Minibinder variants against an archaeal aspartate carbamoyltransferase regulatory chain

An isoleucine in a loop, between a helix and the edge of a β-sheet, marked this site on the archaeal aspartate carbamoyltransferase regulatory chain. All structures and outcomes described here were computed, and none was measured.

Target sequence: MISSSKRDELIVSKIRNGTVIDHIPAGRALAVLRILGIRGSEGYRVALVMNVESKKIGRKDIVKIEDRVIDEKEASLITLIAPSATINIIRDYVVTEKRHLEVPKQIRGLIKCPNPQCITNNDVEAESRFITISIKPLKLKCKYCEMYITEDDVIRQIL

Starting binder, 83 residues: GENEPDPIIRYIDAEGRRKQRQVPRSEKAIEELSDEIALDIIRKLEKGKDDDAGYLILITDNRKEEDGQEIIRINVEMEEIKN

Modelled complex:
């Protein structure tokens, strides 16, 4: 029996409804939590499982948030900092939806360009746009100023 | 009057001290400060942890009203995962 499976059972057994984000690269749970917040309109319990073994990615973090629904913007941000992650929607102790994240080829408006002189930071009509150059490690290229954006740049903007 | 006092967020910090913070009566402000407090506690509790060890962190909050004032209690617990 896999150690991470035992840990997953302990986390899932404590949640009736909500969201479990599994296979987060170890060290990134806090950034994921920053995207999602610890509260919603009805109050929450949040569980983090940090730095545990994963057959899929070696070491992982897990974020579990009771009574939380993740919107499309939040899922997209999580994809950028945790592309290996899976999002599990739990209803009545059962996974009702599972989503595997993929980094898109182009990214629009989701993050700011870190170049303060980029037109997208100086013109309210200009929306940021990035082209994905690589995924492991994440490397993006701004479509306007051609600056390269690293995974750390995205995480720093979130935190 | 019709004005109620601003909510208070109560918590125990990473050093074990009882703290409270007054927050504007706004769900956005409550969420933002609650997130800031919880994340700060977690970051401080992570300092010096074993690189090979796993951790379970439980964050709970509850909200109640005392004498017309809303109290939000945030609890952060950390436990090493052994195996």
């Amino acid at each position: 029996m896999i150690s991470s499976s035992k840990r997953d059972e302990l986390i899932v057994s404590k949640i009736r409804n909500g969201t479990v984000i599994d296979h987060i690269p170890a060290g990134r749970a806090l950034a994921v939590l920053r995207i999602l917040g610890i509260r919603g309109s009805e109050g929450y319990r949040v569980a983090l499982v940090m730095n545990v073994e994963s057959k899929k990615i070696g070491r992982k973090d897990i974020v579990k948030i009771e009574d939380r629904v993740i919107d499309e913007k939040e899922a997209s941000l999580i994809t950028l900092i945790a592309p290996s992650a899976t999002i599990n929607i739990i209803r009545d102790y059962v996974v009702t939806e599972k989503r595997h994240l993929e980094v898109p080829k182009q990214i629009r408006g989701l993050i700011k360009c870190p170049n303060p002189q980029c037109i997208t930071n100086n013109d309210v009509e200009a929306e940021s746009r990035f082209i994905t150059i690589s995924i492991k490690p994440l490397k993006l290229k701004c479509k306007y100023c051609e600056m390269y954006i690293t995974e750390d740049d995205v995480i720093r903007q979130i935190l | 009057g019709e004005n109620e006092p601003d909510p208070i967020i109560r918590y125990i910090d990473a050093e074990g001290r009882r703290k409270q913070r007054q927050v504007p009566r706004s769900e956005k402000a409550i969420e933002e400060l609650s997130d800031e407090i919880a994340l700060d506690i977690i970051r401080k509790l992570e300092k010096g942890k074993d690189d090979d060890a796993g951790y379970l962190i439980l964050i709970t909050d509850n909200r109640k009203e005392e004498d017309g004032q809303e109290i939000i209690r945030i609890n952060v617990e950390m436990e090493e995962i052994k195996n």

In the starting model, the binder's first helix lay against that isoleucine, target I38, and against target L30, L33 and R34. Its third strand extended the target's sheet, with binder Y55, I57 and I59 forming backbone hydrogen bonds to target M50, L48 and V46. Each variant was made from the running best and compared with it. All mutations were in the binder.

Variant 1. As for D35H, the binder was predicted to bind about as well as before. In the first helix, binder D35 had touched target G37 and hydrogen-bonded to the backbone of target I38. Histidine lay against target L33, R34, G37 and I38 and bonded to L33 and R34 instead. The wider contact brought no clear benefit, and aspartate stayed.

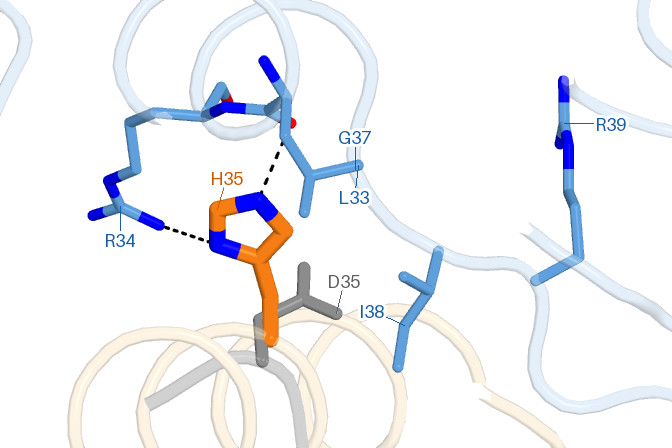
D35H beside target L33, R34, G37 and I38, with the old side chain gray, the new one orange and target residues blue. These views use one predicted model apiece and draw its polar contacts as dashes; the text follows the consensus of the predictions, so the two can differ.

Variant 2. I42W+N83R was evaluated for its effect on binding, and the prediction was unfavorable. Binder I42, in the first helix, had rested on target L30, while tryptophan also reached target A29, L33, L48 and M50. Binder D35 left target G37 and I38 for Y44, suggesting that the large ring displaced the helix. Binder position 83, at the chain's end, made no lasting contact either way, although neither mutation was tested alone.

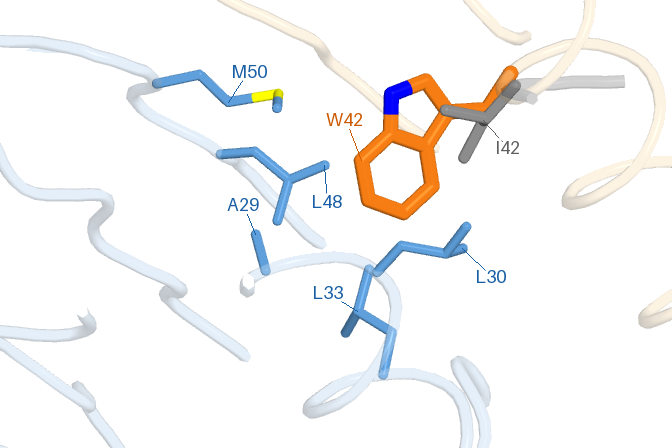
I42W with target A29, L30, L33, L48 and M50.

Variant 3. With D35F+I59E introduced, predicted affinity fell. Phenylalanine lay against target L33, R34 and G37 but lacked the hydrogen bond to target I38. In the third strand, glutamate kept the backbone pairing with target V46 but lost isoleucine's packing against target I38 and V46. A charge is a poor match for such nonpolar neighbors, but either mutation could have caused the decline.

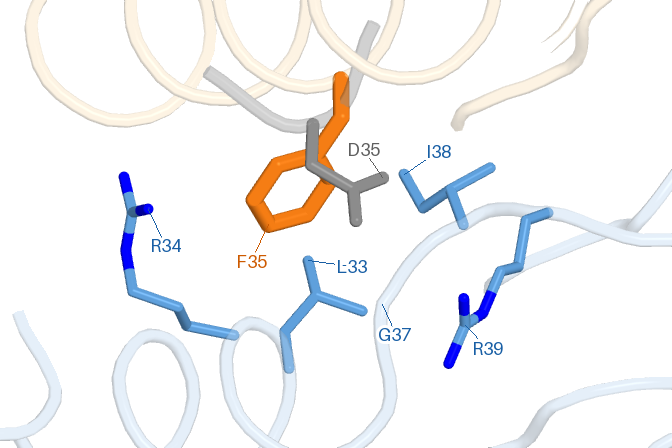
D35F with target L33, R34, G37 and I38.

Variant 4. E46L left the binder with better predicted binding. Binder E46, late in the first helix, had only grazed target L30 and M50, whereas leucine settled against M50. A nonpolar side chain probably suited the methionine better than a carboxylate, which is costly to remove from water. Binder D61 also gained contact with target Y44, and binder E79 with target I2. E46L was carried forward.

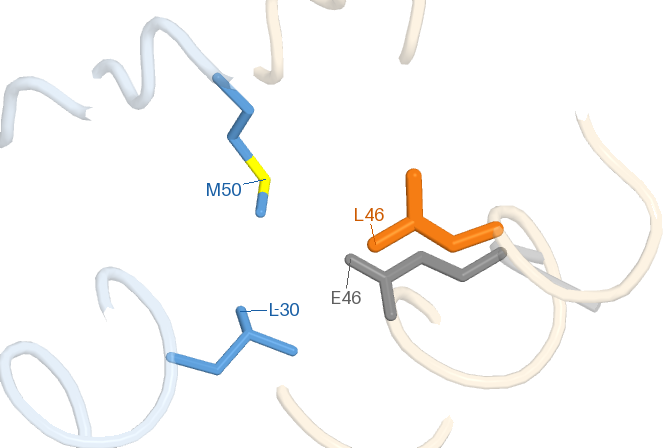
E46L with target L30 and M50.

Variant 5. For L39K, the computed effect on binding was strongly unfavorable. Binder L39, in the first helix, had nestled among target L30, L33 and R34, and lysine retained only L30. It probably both gave up hydrophobic packing and brought a positive charge close to target R34.

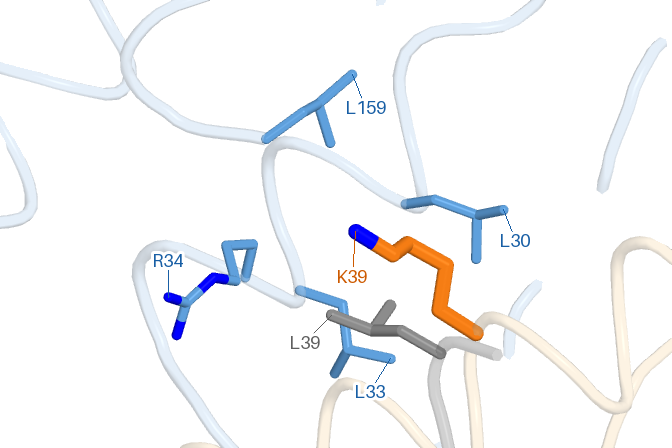
L39K with target L30, L33, R34 and L159.

Variant 6. With E77A in place, modelled affinity held steady. Binder E77, in the fourth strand, had touched target I2 and formed a salt bridge with target K6. Alanine kept neither interaction, so they appeared to contribute little overall. The running best was unchanged.

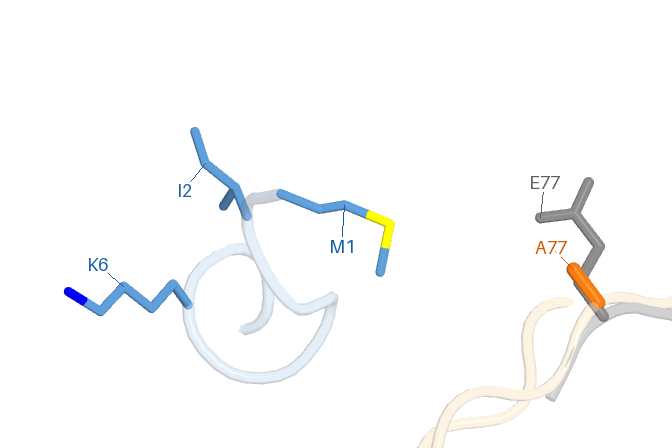
E77A with target M1, I2 and K6.

Variant 7. As for G54K+I59G, the binder was predicted to bind far worse. Binder G54, in the loop before the third strand, had only brushed target M50 and N51, while binder I59 had packed against target I38 and V46. The variant could not be placed reliably on the target, so its contacts were unknown. Glycine may have removed packing and loosened the strand, or lysine may have strained the loop.

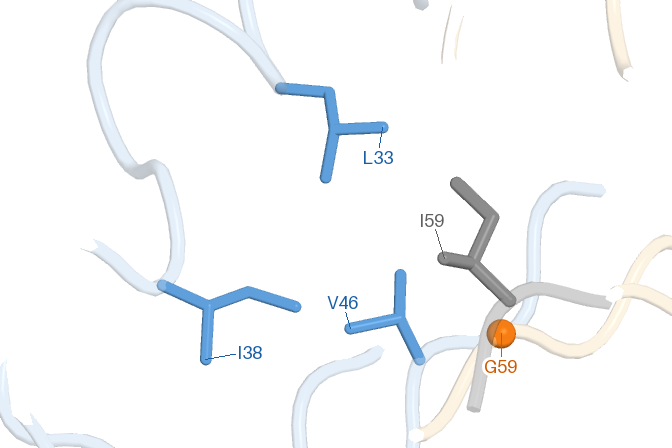
I59G with target L33, I38 and V46.

Variant 8. N75K was assessed, and the predicted effect was neutral. Neither residue at this fourth-strand position held a contact with the target. Elsewhere, the hydrogen bond from binder D52 to target R59 disappeared, as did the contacts of binder D61 with target R39 and Y44, at no evident cost. The mutation was not kept.

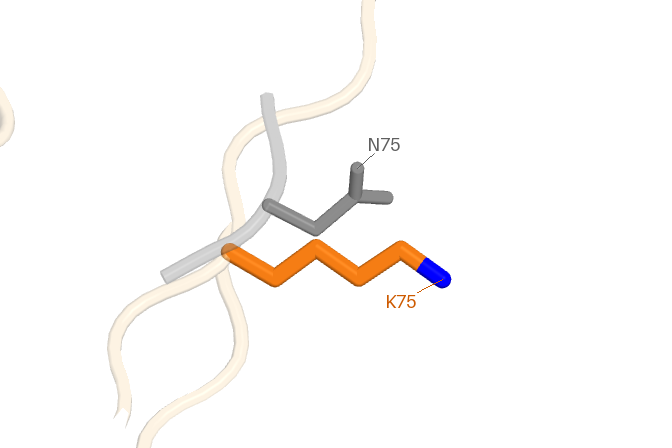
N75K, with no target residue near enough to be drawn.

Variant 9. After E79Q, expected affinity stayed about level. Binder E79, in the fourth strand, had touched target I2 and paired with the charge of target R7, whereas glutamine merely skimmed target S3. This salt bridge also seemed dispensable, and the running best stood.

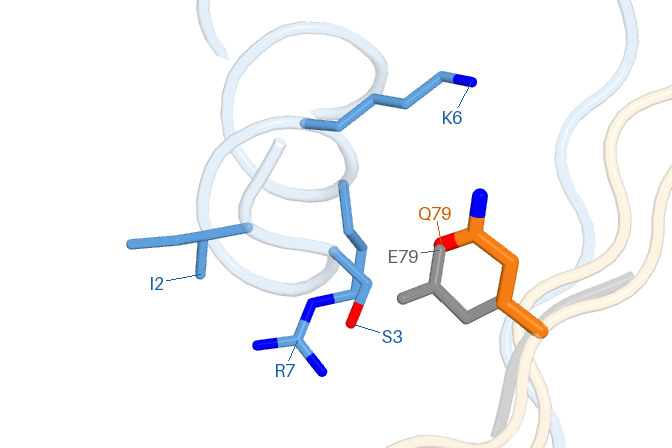
E79Q with target I2, S3, K6 and R7.

Variant 10. L58V+D61I left predicted binding about where it had been. In the third strand, valine kept leucine's contacts with target I2 and L10 but lost K6 and A47. Isoleucine gave up aspartate's salt bridge with target R39 and packing on Y44, gaining contact with target I38 and backbone bonds to G43 and Y44. Gains and losses may have cancelled, and neither mutation was retained.

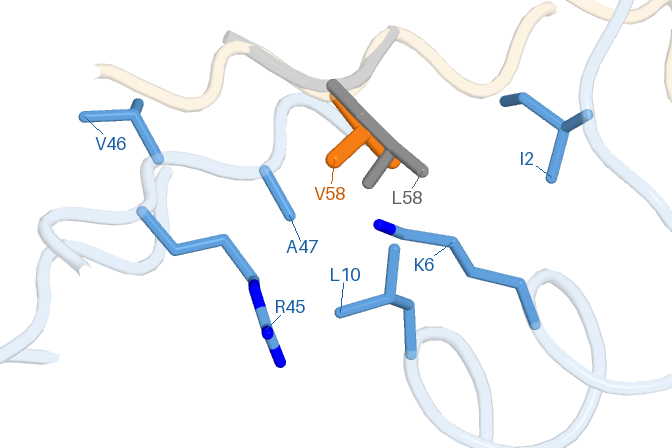
L58V with target I2, K6, L10 and A47.

Variant 11. I42F was evaluated, and the computed verdict was unfavorable. The ring reached beyond target L30 to L33, L48 and M50. As with tryptophan, binder D35 moved from target G37 and I38 to Y44, and this time binder L39 also lost target L30. Both aromatic residues seemed to gain their contacts by disturbing the seating of the helix.

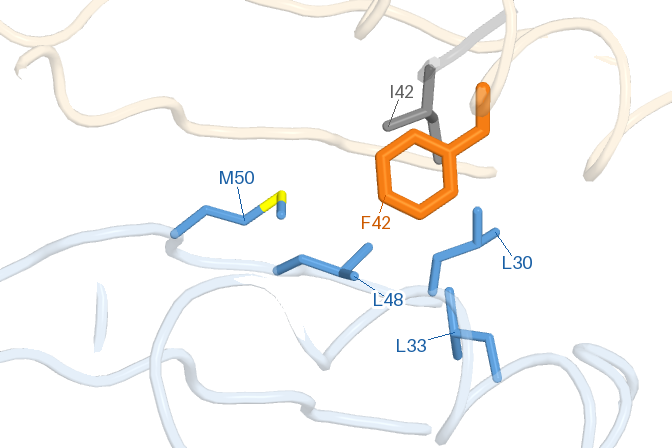
I42F with target L30, L33, L48 and M50.

Variant 12. With L58M introduced, predicted affinity was essentially unchanged. Binder L58 had touched target I2, K6, L10 and A47, and methionine kept only A47. Packing from here onto the target's N-terminal segment appeared to matter little, though a new salt bridge between binder E36 and target R34 may have compensated. Leucine stayed.

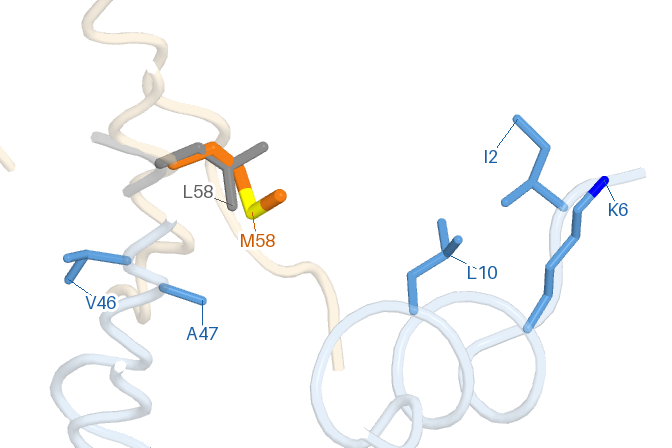
L58M with target I2, K6, L10 and A47.

Variant 13. As for A38V+D61V, the binder ended up with better predicted binding. In the first helix, binder V38 met target I38 as alanine had, with more nonpolar surface to offer. Binder V61 lost the salt bridge to target R39, stayed against target Y44 and added a backbone bond to it. Binder R63 also no longer sat near the like charge of target R39. Fuller packing, longer strand pairing or reduced repulsion could have helped, but neither mutation was isolated. Both were carried forward.

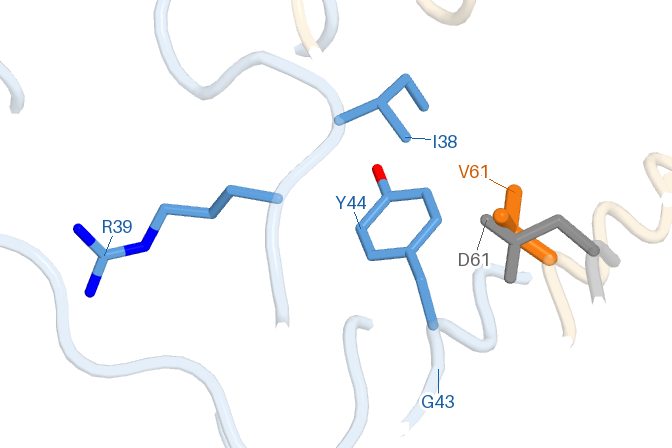
D61V with target I38, R39, G43 and Y44.

Variant 14. For L46F, the predicted effect on binding was unfavorable. Phenylalanine rested against target M50 just as leucine had, so the contacts did not explain the loss. The rigid ring may simply have fitted less well.

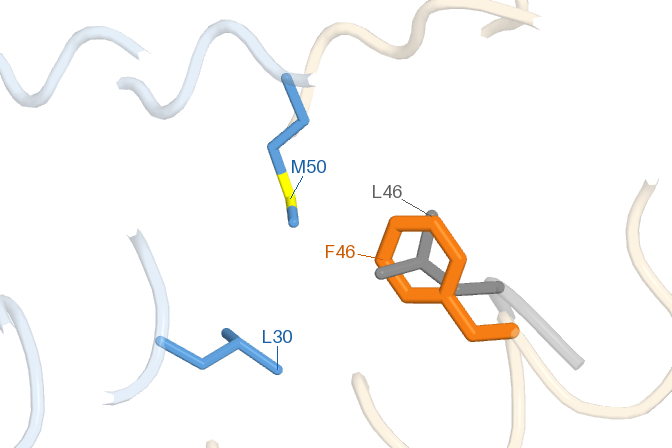
L46F with target L30 and M50.

Variant 15. With L56A in place, computed affinity held steady. Binder L56, in the third strand, had packed against target L10 and I11, while alanine made only glancing contact with target I11, V12 and L48. Contact with the target's N-terminal helix again looked expendable. The mutation was not adopted.

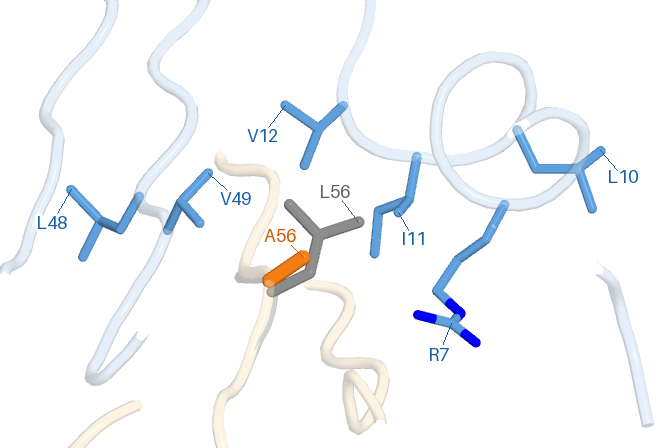
L56A with target L10, I11, V12 and L48.

Variant 16. After S34V+R43K, the binder was expected to bind about as well as before. Both positions lay in the first helix. Valine touched target I38 as serine had, and lysine, like arginine, scarcely reached target L30. A salt bridge formed between binder E31 and target R39 while one between binder D35 and target R34 was lost, perhaps an even trade. Neither mutation was kept.

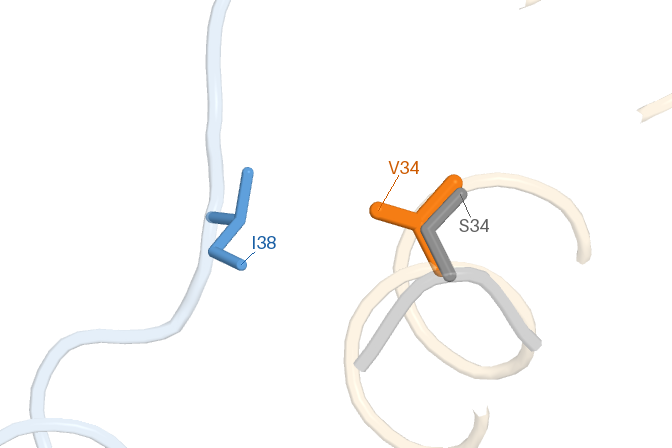
S34V with target I38.

Variant 17. D35T was evaluated, and the prediction was favorable. In the running best, binder D35 had formed a salt bridge with target R34 and touched target I38. Threonine packed against target R34 and G37 and hydrogen-bonded to the backbone of I38. Binder L39 regained target L33, and binder I59 regained target I38. Since histidine had been neutral in an earlier background, threonine's compact shape and hydroxyl probably mattered more than loss of the charge alone. D35T was kept.

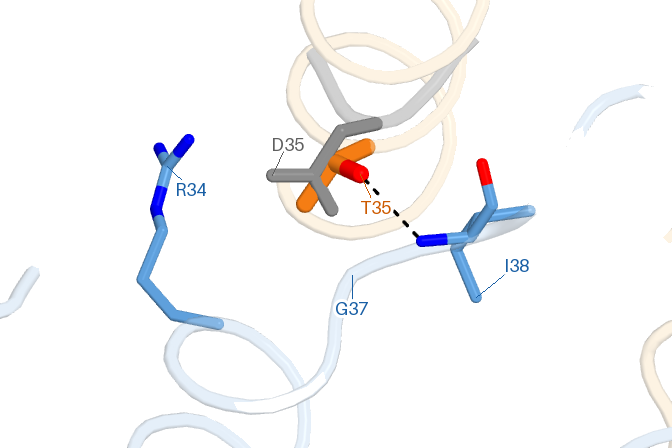
D35T with target R34, G37 and I38.

The best design overall carried D35T+A38V+E46L+D61V. It had a confidently modelled interface and was predicted to bind far better than the start.

Final sequence: GENEPDPIIRYIDAEGRRKQRQVPRSEKAIEELSTEIVLDIIRKLLKGKDDDAGYLILITVNRKEEDGQEIIRINVEMEEIKN

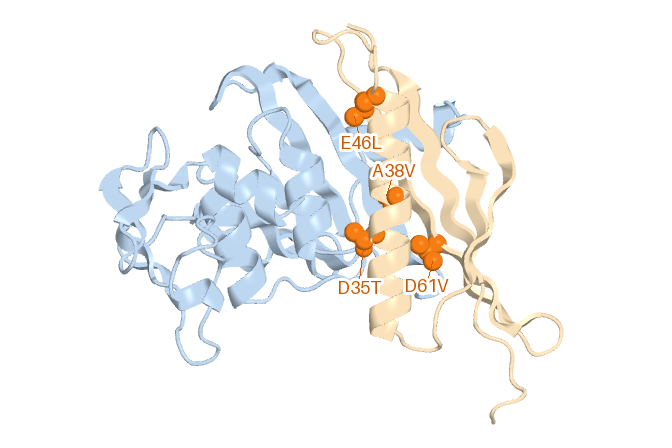
The final complex, with the target pale blue, the binder pale orange and side chains that differ from the start as orange spheres.

The predictions favored a binder that paired a strand with the target's sheet edge, from G43 to M50, and seated a helix over target L30, L33 and I38. On the binder's helix, they favored a small hydrogen-bonding residue at 35 and aliphatic side chains at 39, 42 and 46. On its strand, I59 supplied nonpolar packing against target I38 and V46, although it was only ever replaced alongside another mutation. Valines at binder 38 and 61 were favored as a pair.

Binder positions 56 and 58 and the fourth-strand salt bridges tolerated change. The predictions argued against lysine at binder 39, aromatic rings at 42 or 46, and the combinations that put glutamate or glycine at 59. Around the helix, modest side chains that left its seating intact were predicted to do better than large ones that touched more of the target.